Client: My target is dynein light chain. The site mixes exposed hydrophobic side chains with charged groups and backbone that can hydrogen-bond. How does an antibody cover the greasy parts while giving the polar ones partners?

The target sequence is: MAASRKAIHYYPLIRHADLCEETKHECVEIIVASCEKFPSNHEAAAKQIKETLDKRCGPSWHCVVGETFALEISYETKNIIYMFLNSNLGVCAWKCS

The starting Fv is: VH: QVQLVQSGAEVKKPGSSVKVSCKASGYKFKDSIIHWVRQAPGQGLEWMGEIILMFRSPDYNQRFKGRVTITADESTSTAYMELSSLRSEDTAVYYCARQQLPTPIGFDIWGQGTLVTVSS VL: DIVMTQTPLSLSVTPGQPASISCRSSQSPEETGYMLILHWYLQKPGQSPQLLIYEESKRFSGVPDRFSGSGSGTDFTLKISRVEAEDVGVYYCMQESEGSYTFGQGTKLEIK

Backbone model:
């Protein structure tokens, strides 16, 4: 018996996405799924996001998950996304090699 | 006090480019997004693009992609919008506007606007 | 592409009477899979736009409490409980979703 998935009233909010459309959709799906799987463990969510992105989109991805953070990073152009879940959980993922 | 001050009005010929500046003061420039919005005479508002200062990365309305370039100079707290290959229908008032991070508050501070007139 | 449709496009109101402006999006979060956030702006004659309402219903600092916003999904409303002469101008809704921003066509409010 498959459990019914409850309607979740929280949708992702893209703040910034410098990605081709195909990679953007991959990133959003991976980020949402990982954060839903680990709602209380942001480190576990970040680890799964990075590992899944490395497999599907090539290394080397990095990821931060948290309600507040500041960043100073170098990244490959066309390889960054910054989004929010539930209005307050920020996720930034980027590729740097 | 928080404000955005734009460069003065310009008259341009078709085929040329215009670069409008937007100087921020009274707040931490890097903690914001600077948006560009234009308004043709008697018309509504049209979003052109943004630059998110935390990543120094612009994003454009696809309608303008290829003609618009948005940049910023953090040392002077100034954003720029350059529109190339000007046509008469690009005659408009061009605004810059601030959006703060991380909350989804709208554009809370607007520049005074810059009239760009494109005529032969 | 999300289209924001405002109604009415023009509105004449006797001072002291209520006014209501609607804004409708062409797509919902259920259809796009992304959050849609709606804001309201007023552009008084000869001025830059100013923020009135953010996140559908939150009044921006300094905005009188006669202004209120409501709605969710695809249908949003700005109400003015008692119109004053200083409320004259063009009202715009603006959505943000998927890192893009779209204004409605505007609603011109005049005093009768």
């Amino acid at each position: 018996m498959a459990a019914s998935r409850k309607a979740i009233h929280y949708y992702p909010l893209i703040r910034h996405a410098d990605l081709c459309e195909e990679t953007k959709h991959e990133c959003v799906e991976i980020i949402v799924a990982s954060c839903e799987k680990f709602p209380s463990n942001h480190e576990a969510a970040a680890k799964q996001i990075k590992e899944t992105l490395d497999k599907r989109c090539g290394p080397s991805w990095h990821c931060v998950v948290g309600e507040t953070f500041a960043l100073e990073i170098s990244y490959e152009t066309k390889n960054i996304i910054y989004m929010f879940l539930n209005s307050n959980l920020g996720v930034c993922a980027w590729k740097c090699s | 006090q928080v404000q955005l001050v734009q460069s003065g009005a310009e008259v341009k010929k078709p085929g040329s480019s215009v670069k409008v500046s937007c100087k921020a003061s009274g707040y931490k420039f890097k903690d914001s997004i600077i948006h560009w919005v234009r308004q043709a005479p008697g018309q509504g508002l049209e979003w052109m693009g943004e630059i998110i200062l935390m990543f120094r990365s612009p994003d454009y309305n696809q309608r303008f992609k290829g003609r618009v370039t948005i940049t910023a100079d953090e040392s002077t707290s100034t954003a720029y919008m350059e529109l190339s290959s000007l046509r008469s229908e690009d005659t408009a008032v061009y605004y810059c506007a601030r959006q703060q991070l991380p909350t989804p508050i709208g554009f809370d501070i607007w520049g005074q606007g810059t009239l760009v007139t494109v005529s032969s | 592409d999300i289209v924001m449709t405002q109604t009415p496009l023009s509105l004449s109101v006797t001072p002291g009477q209520p006014a209501s402006i609607s804004c409708r999006s062409s797509q919902s979060p259920e259809e796009t899979g992304y959050m849609l956030i709606l804001h309201w702006y007023l552009q008084k004659p000869g001025q830059s736009p100013q923020l009135l309402i953010y996140e559908e219903s939150k009044r921006f600092s300094g905005v009188p409490d006669r202004f209120s916003g409501s709605g969710s999904g695809t249908d949003f409303t700005l109400k003015i409980s008692r119109v004053e002469a200083e409320d004259v101008g063009v009202y715009y809704c603006m959505q943000e979703s998927e890192g893009s921003y779209t204004f409605g066509q505007g609603t011109k409010l005049e005093i009768k």

Consultant: We can weigh that edit by edit. All structures and binding effects here are computed predictions, not measurements. Numbering is sequential along each chain; antibody residues carry VH or VL, and the rest are the target's. Each round builds on the current lead, initially your starting Fv.

Client: Round one changes VH Pro104 to Thr and VL Gly99 to Val. The proline, in CDR-H3, grazes target Leu13 and Arg15; the glycine, in CDR-L3, hydrogen-bonds to Ile14, backbone to backbone.

Consultant: Predicted binding is about the same, so neither is kept. Threonine meets Phe84 and bonds to the Ser87 backbone, while valine keeps the Ile14 bond and leans on Ile14 and Arg15. Extra contact need not bring a gain.

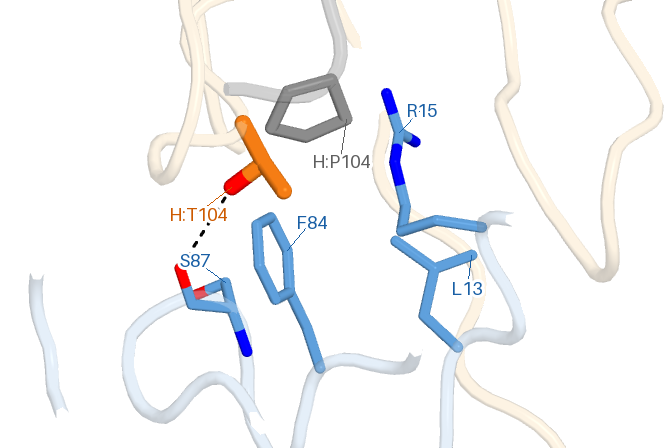
VH Pro104 to Thr, with the old side chain gray, the new one orange, and target Leu13, Arg15, Phe84 and Ser87 blue. Here and below, any dashes link polar atoms that lie close in one sampled model; the text goes by what most predictions agree on, which may be fewer bonds.

Client: What about VH Pro102 to His with VL Glu96 to Gln? The proline rests on target Phe84, and the glutamate forms a salt bridge with Arg15.

Consultant: That is a poorer predicted binder, so both are dropped. Histidine hydrogen-bonds to Tyr82 and the Phe69 backbone, and glutamine touches Leu13. The Arg15 bridge disappears, as does one between VH Arg56 and target Glu72; losing those charge pairs may outweigh the new bonds.

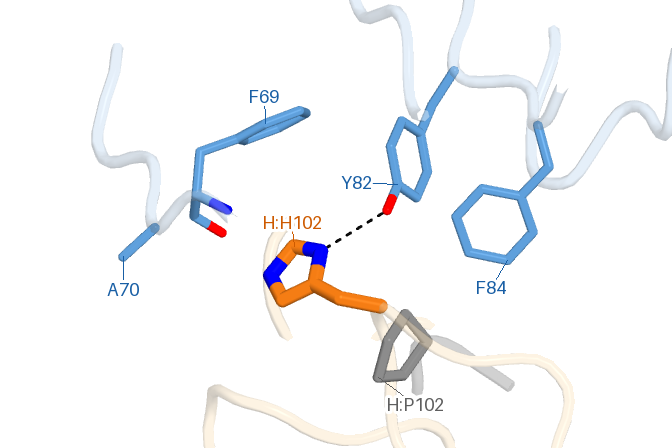
VH Pro102 to His, with target Phe69, Ala70, Tyr82 and Phe84.

Client: In CDR-L1, VL Glu30 to Leu and VL Gly33 to Arg? Both originals brush target Tyr11, the glycine also Pro12.

Consultant: The modelled interaction hardly changes, and the current lead stays. Both replacements still only skim the surface, probably too peripheral to matter.

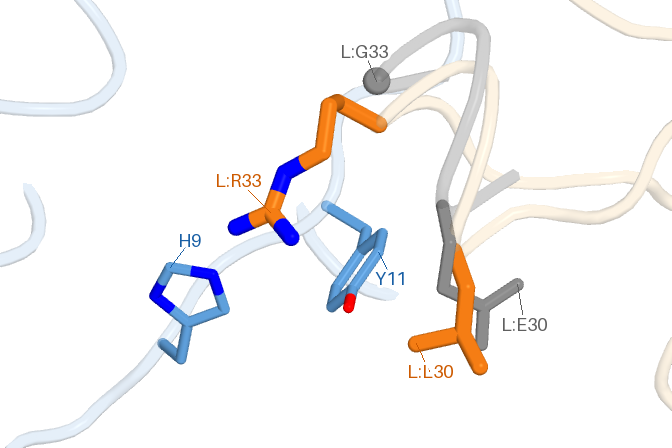
VL Gly33 to Arg and VL Glu30 to Leu, near target His9 and Tyr11.

Client: Round four pairs VH Phe55 to Thr with VH Gln100 to Tyr. The phenylalanine, in CDR-H2, lies against target Ile80, Tyr82 and Cys92; the glutamine has no consistent partner.

Consultant: This is expected to hurt badly and is discarded. The antibody can no longer be placed reliably. Small, polar threonine plausibly leaves that hydrophobic patch uncovered, though the tyrosine could contribute.

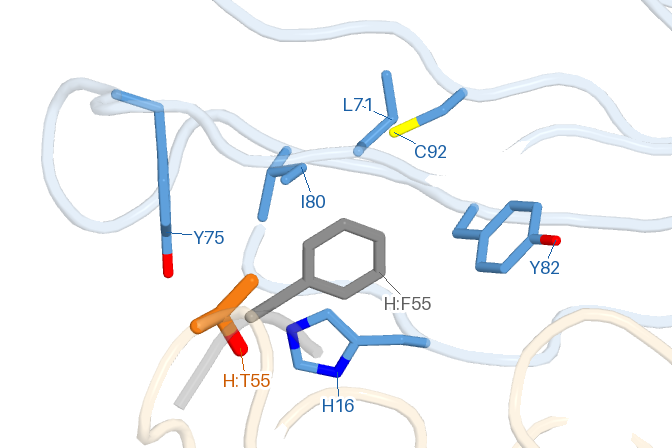
VH Phe55 to Thr, with target Ile80, Tyr82 and Cys92.

Client: And VH Lys28 to Thr with VH Pro104 to Leu? The lysine makes no lasting contact, and the proline just reaches target Leu13 and Arg15.

Consultant: Predicted binding stays level, so neither carries forward. Threonine remains unengaged, while leucine settles against Leu13, Phe84 and Ser87. The contacts don't explain why that brings no gain.

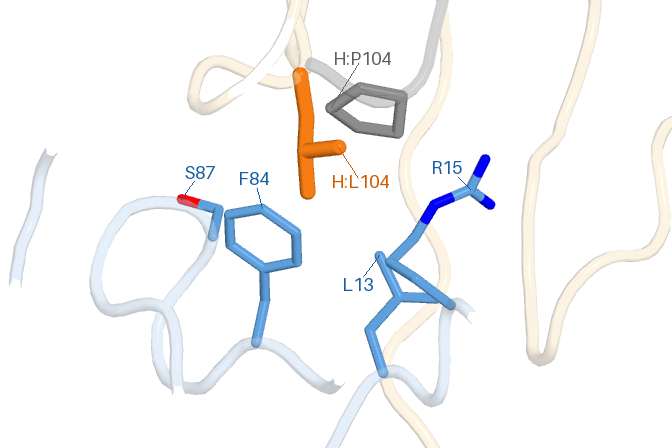
VH Pro104 to Leu, with target Leu13, Arg15, Phe84 and Ser87.

Client: Round six takes VH Met54 to Ile and VH Phe55 to Trp. Both originals touch target Tyr82, the phenylalanine also Ile80 and Cys92.

Consultant: The modelled interaction gets much weaker, and the pair is dropped. No dependable binding geometry emerges. Tryptophan may be too bulky, or branched isoleucine may distort the loop.

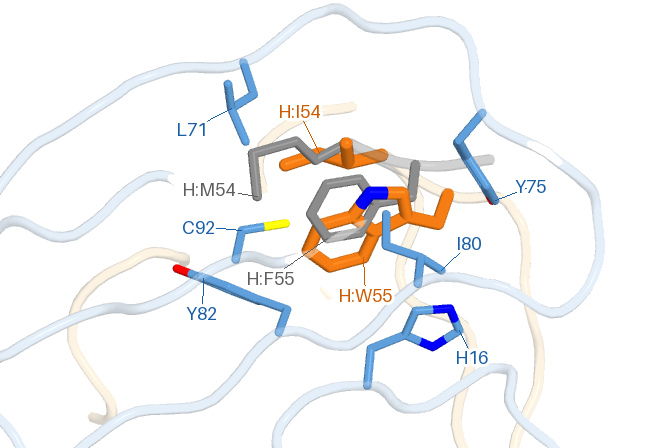
VH Phe55 to Trp and VH Met54 to Ile, with target Ile80, Tyr82 and Cys92.

Client: Suppose VH Pro104 to Leu comes with VL Tyr34 to Val? The proline skims target Leu13 and Arg15; the tyrosine covers Pro12, Ile14 and Val28.

Consultant: It is a far poorer predicted binder and is set aside. Its placement is uncertain. Since the leucine is tolerated in round five, suspicion falls on valine, probably too short to span the tyrosine's patch.

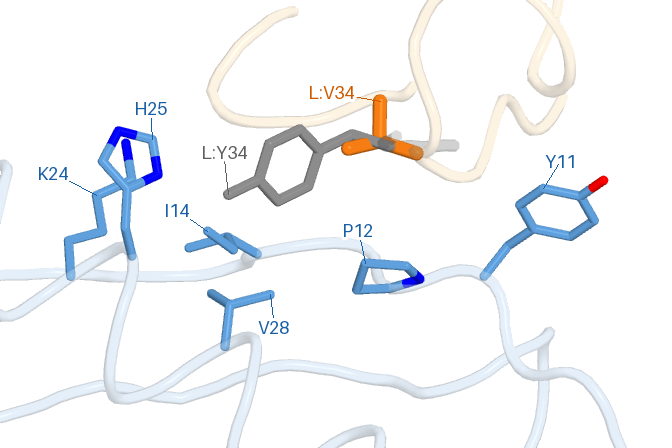
VL Tyr34 to Val, with target Pro12, Ile14 and Val28.

Client: Round eight combines VH Pro102 to His with VL Pro29 to Thr. These prolines sit against target Phe84 and Tyr11, respectively.

Consultant: The pair is expected to help, and this becomes the current lead. Histidine contacts Phe69 and hydrogen-bonds to its backbone, threonine stays on Tyr11, and the VH Leu101 backbone gains a bond to target Tyr82. New bonds or freer loops could be responsible; neither edit can take sole credit.

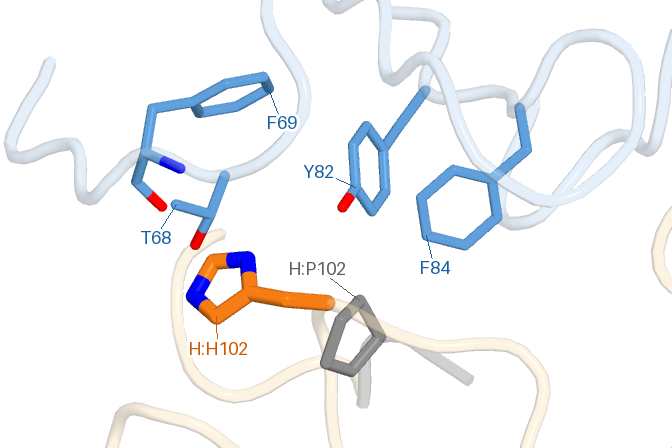
VH Pro102 to His, with target Thr68, Phe69, Tyr82 and Phe84.

Client: What if only VH His102 to Pro is made, giving up those target Phe69 contacts?

Consultant: Little changes in predicted binding, so histidine stays. Proline returns to Phe84, and VH Ile52 and VH Met54 pick up target Tyr82. The arrangements seem comparable, which hints that VL Thr29 matters in round eight, though its contacts don't show why.

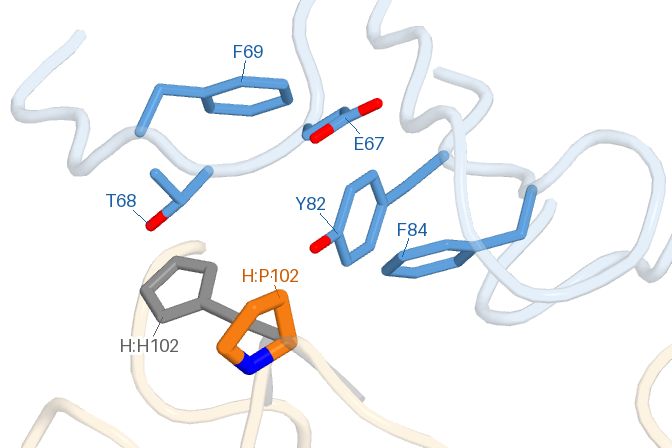
VH His102 to Pro, with target Phe69, Tyr82 and Phe84.

Client: How about VH Phe55 to Lys with VL Ile37 to Phe? The VH ring now nestles among target Leu71, Ile73, Tyr75, Ile80, Tyr82 and Cys92; the isoleucine touches Leu13.

Consultant: The modelled interaction gets far weaker, and neither survives. There is no trustworthy complex to inspect. Burying a charge among hydrophobic residues is probably costly, and the new VL ring might also crowd Leu13.

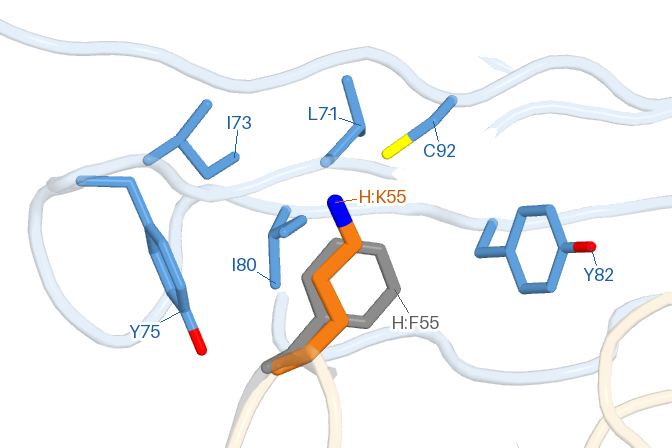
VH Phe55 to Lys, laid onto the earlier design's pose, with target Leu71, Tyr75, Ile80 and Tyr82.

Client: Round eleven is VH Ile105 to Gln, at a CDR-H3 position without stable target contact.

Consultant: It is expected to be neutral and isn't adopted. Glutamine finds no partner either, presumably why its polarity is tolerated.

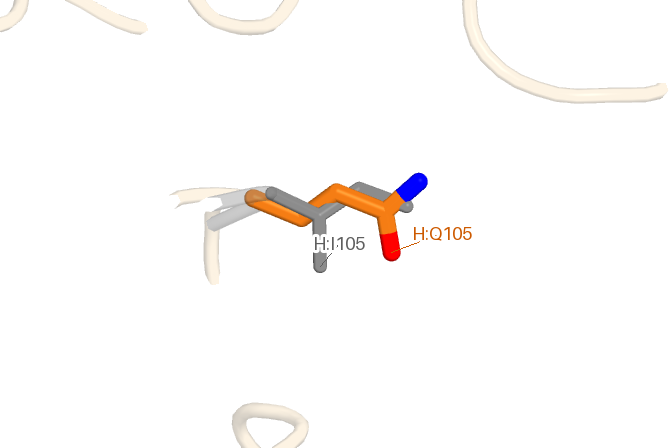
VH Ile105 to Gln, with no target residue close enough to draw.

Client: And VH Phe55 to His with VL Thr29 to Asn? The phenylalanine occupies the patch around target Ile80 and Tyr82; the threonine meets Tyr11.

Consultant: That gives a much poorer predicted binder, so the current lead holds. The docking is unresolved. Histidine is aromatic but smaller and more polar, suggesting a ring alone isn't enough, although asparagine may share the blame.

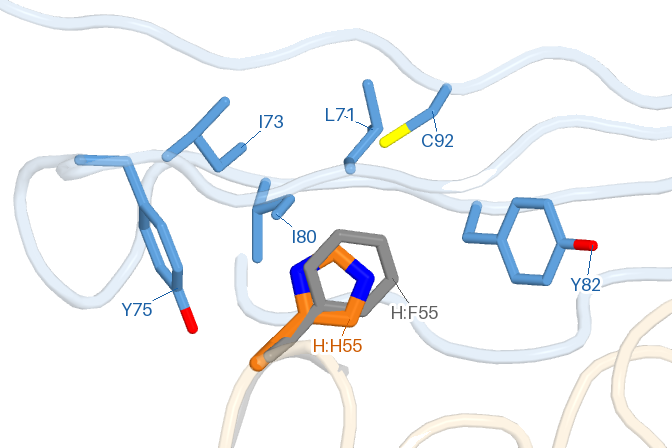
VH Phe55 to His, laid onto the earlier design's pose, with target Leu71, Tyr75, Ile80 and Tyr82.

Client: What of VL Met35 to Leu? Methionine contacts target Tyr11, Pro12, Leu13 and Asn86, and its backbone hydrogen-bonds to that of Pro12.

Consultant: The modelled interaction gets stronger, and the edit joins the current lead. Leucine keeps the backbone bond and fits against Tyr11, Leu13, Asn86 and Ser87. Being less flexible, it may fill this space at a lower entropic cost.

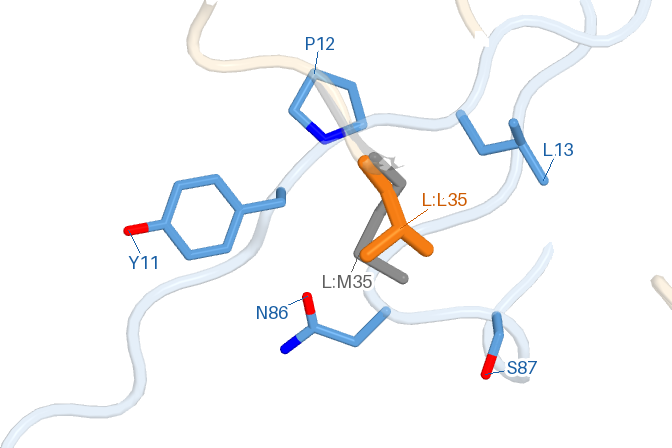
VL Met35 to Leu, with target Tyr11, Pro12, Leu13, Asn86 and Ser87.

Client: Round fourteen is VH Pro104 to Leu alone. The proline now touches target Ser87.

Consultant: This is a better predicted binder and carries forward. Leucine reaches Leu13 and Phe84 as well as Ser87, plausibly burying more hydrophobic surface. Similar contacts bring no gain in rounds one and five, so the benefit seems to depend on the surrounding sequence.

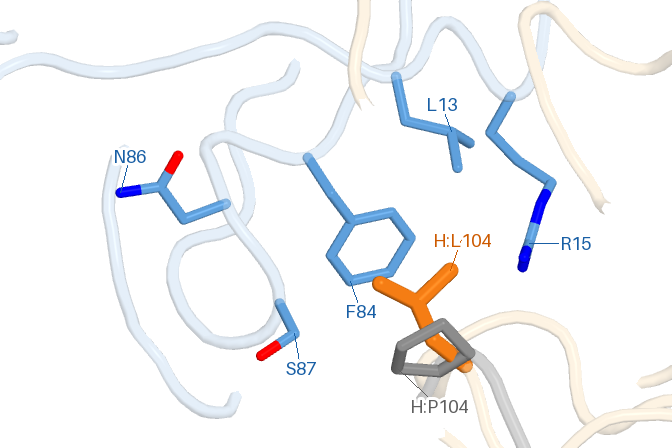
VH Pro104 to Leu, with target Leu13, Phe84 and Ser87.

Client: Then VL Ile37 to Leu with VL Gly99 to Asn? The isoleucine lies on target Leu13, and the glycine now only grazes Ile14.

Consultant: Together they are expected to help, and both are kept. Leucine stays on Leu13, asparagine has no regular partner, and VL Tyr34 trades target Ile14 for Val28. Subtle repacking is possible, but the contacts don't clearly explain the gain.

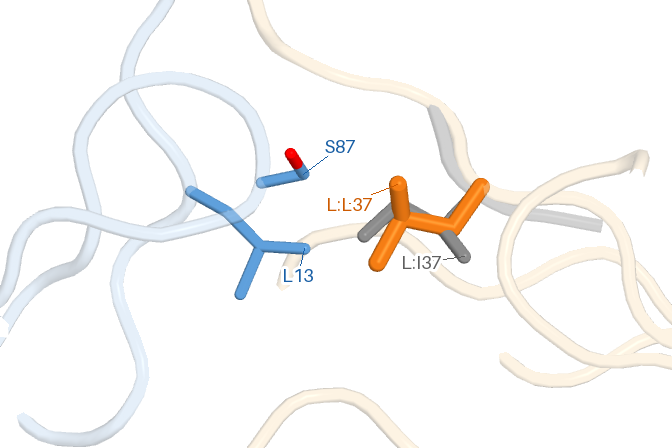
VL Ile37 to Leu, with target Leu13 and Ser87.

Client: In CDR-H1, VH Lys30 to Arg? The lysine forms a salt bridge with target Glu72.

Consultant: Predicted binding is essentially unchanged, so lysine remains. Arginine makes the same bridge, suggesting either positive group serves.

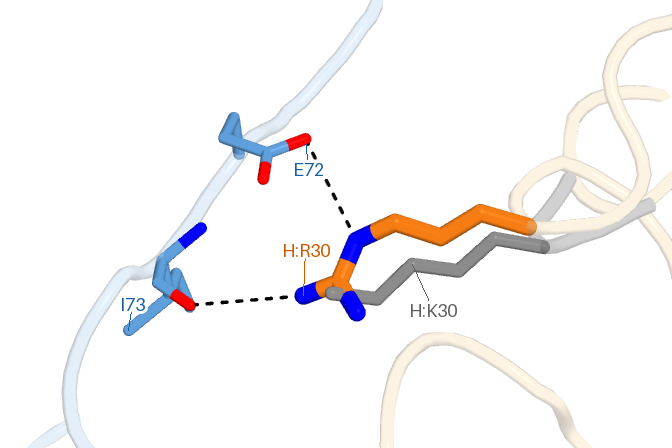
VH Lys30 to Arg, with target Glu72 and Ile73.

Client: Round seventeen joins VH Phe55 to Val with VH Thr103 to Trp. The phenylalanine contacts target His16, Tyr75, Ile80 and Tyr82; the threonine has a backbone hydrogen bond with Arg15.

Consultant: They are expected to hurt severely, and neither is retained. Valine reaches only His16 and Ile80, while tryptophan meets Thr68 and the Arg15 bond is gone. Both lost aromatic packing and the missing bond could contribute.

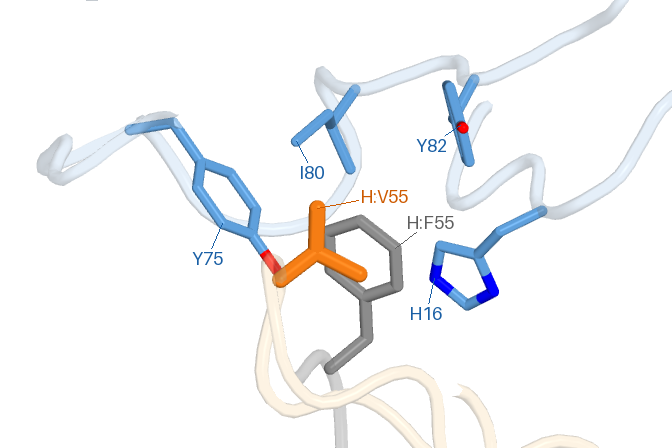
VH Phe55 to Val, with target His16, Tyr75, Ile80 and Tyr82.

Client: Which design comes out best?

Consultant: The one from round fifteen, a far better predicted binder than the start. It carries VH Pro102 to His and Pro104 to Leu, plus VL Pro29 to Thr, Met35 to Leu, Ile37 to Leu and Gly99 to Asn.

Its sequence is: VH: QVQLVQSGAEVKKPGSSVKVSCKASGYKFKDSIIHWVRQAPGQGLEWMGEIILMFRSPDYNQRFKGRVTITADESTSTAYMELSSLRSEDTAVYYCARQQLHTLIGFDIWGQGTLVTVSS VL: DIVMTQTPLSLSVTPGQPASISCRSSQSTEETGYLLLLHWYLQKPGQSPQLLIYEESKRFSGVPDRFSGSGSGTDFTLKISRVEAEDVGVYYCMQESENSYTFGQGTKLEIK

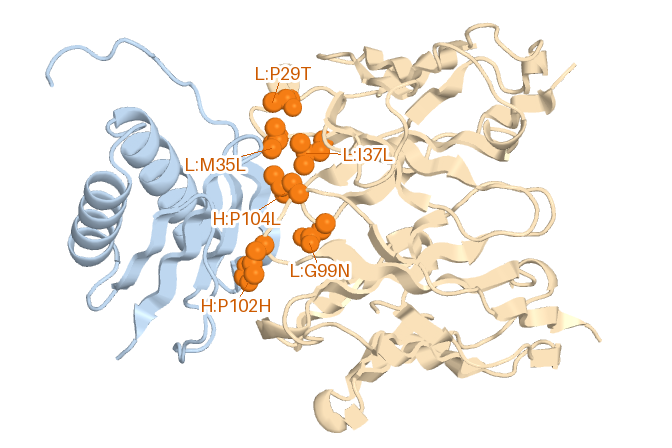
The whole final complex, target pale blue and binder pale orange, with side chains that differ from the start as orange spheres.

Client: So what does this target want?

Consultant: The predictions favor fitted aromatics on its hydrophobic patches: VH Phe55 against target Tyr75, Ile80 and Tyr82, and VL Tyr34 against target Pro12 and Val28. They favor leucines at VL 35, VL 37 and VH 104, covering the surface around target Leu13 and Phe84.

The favored design also supplies polar partners. Target Arg15 gets VL Glu96 and backbone bonds from VH Leu101 and VH Thr103, target Glu72 gets a positive side chain at VH 30, and target Lys24 gets VL Glu98.

The predictions argue against shrinking VL Tyr34, neutralizing VL Glu96, or making VH Phe55 smaller, larger or polar, though each of those edits comes paired with another.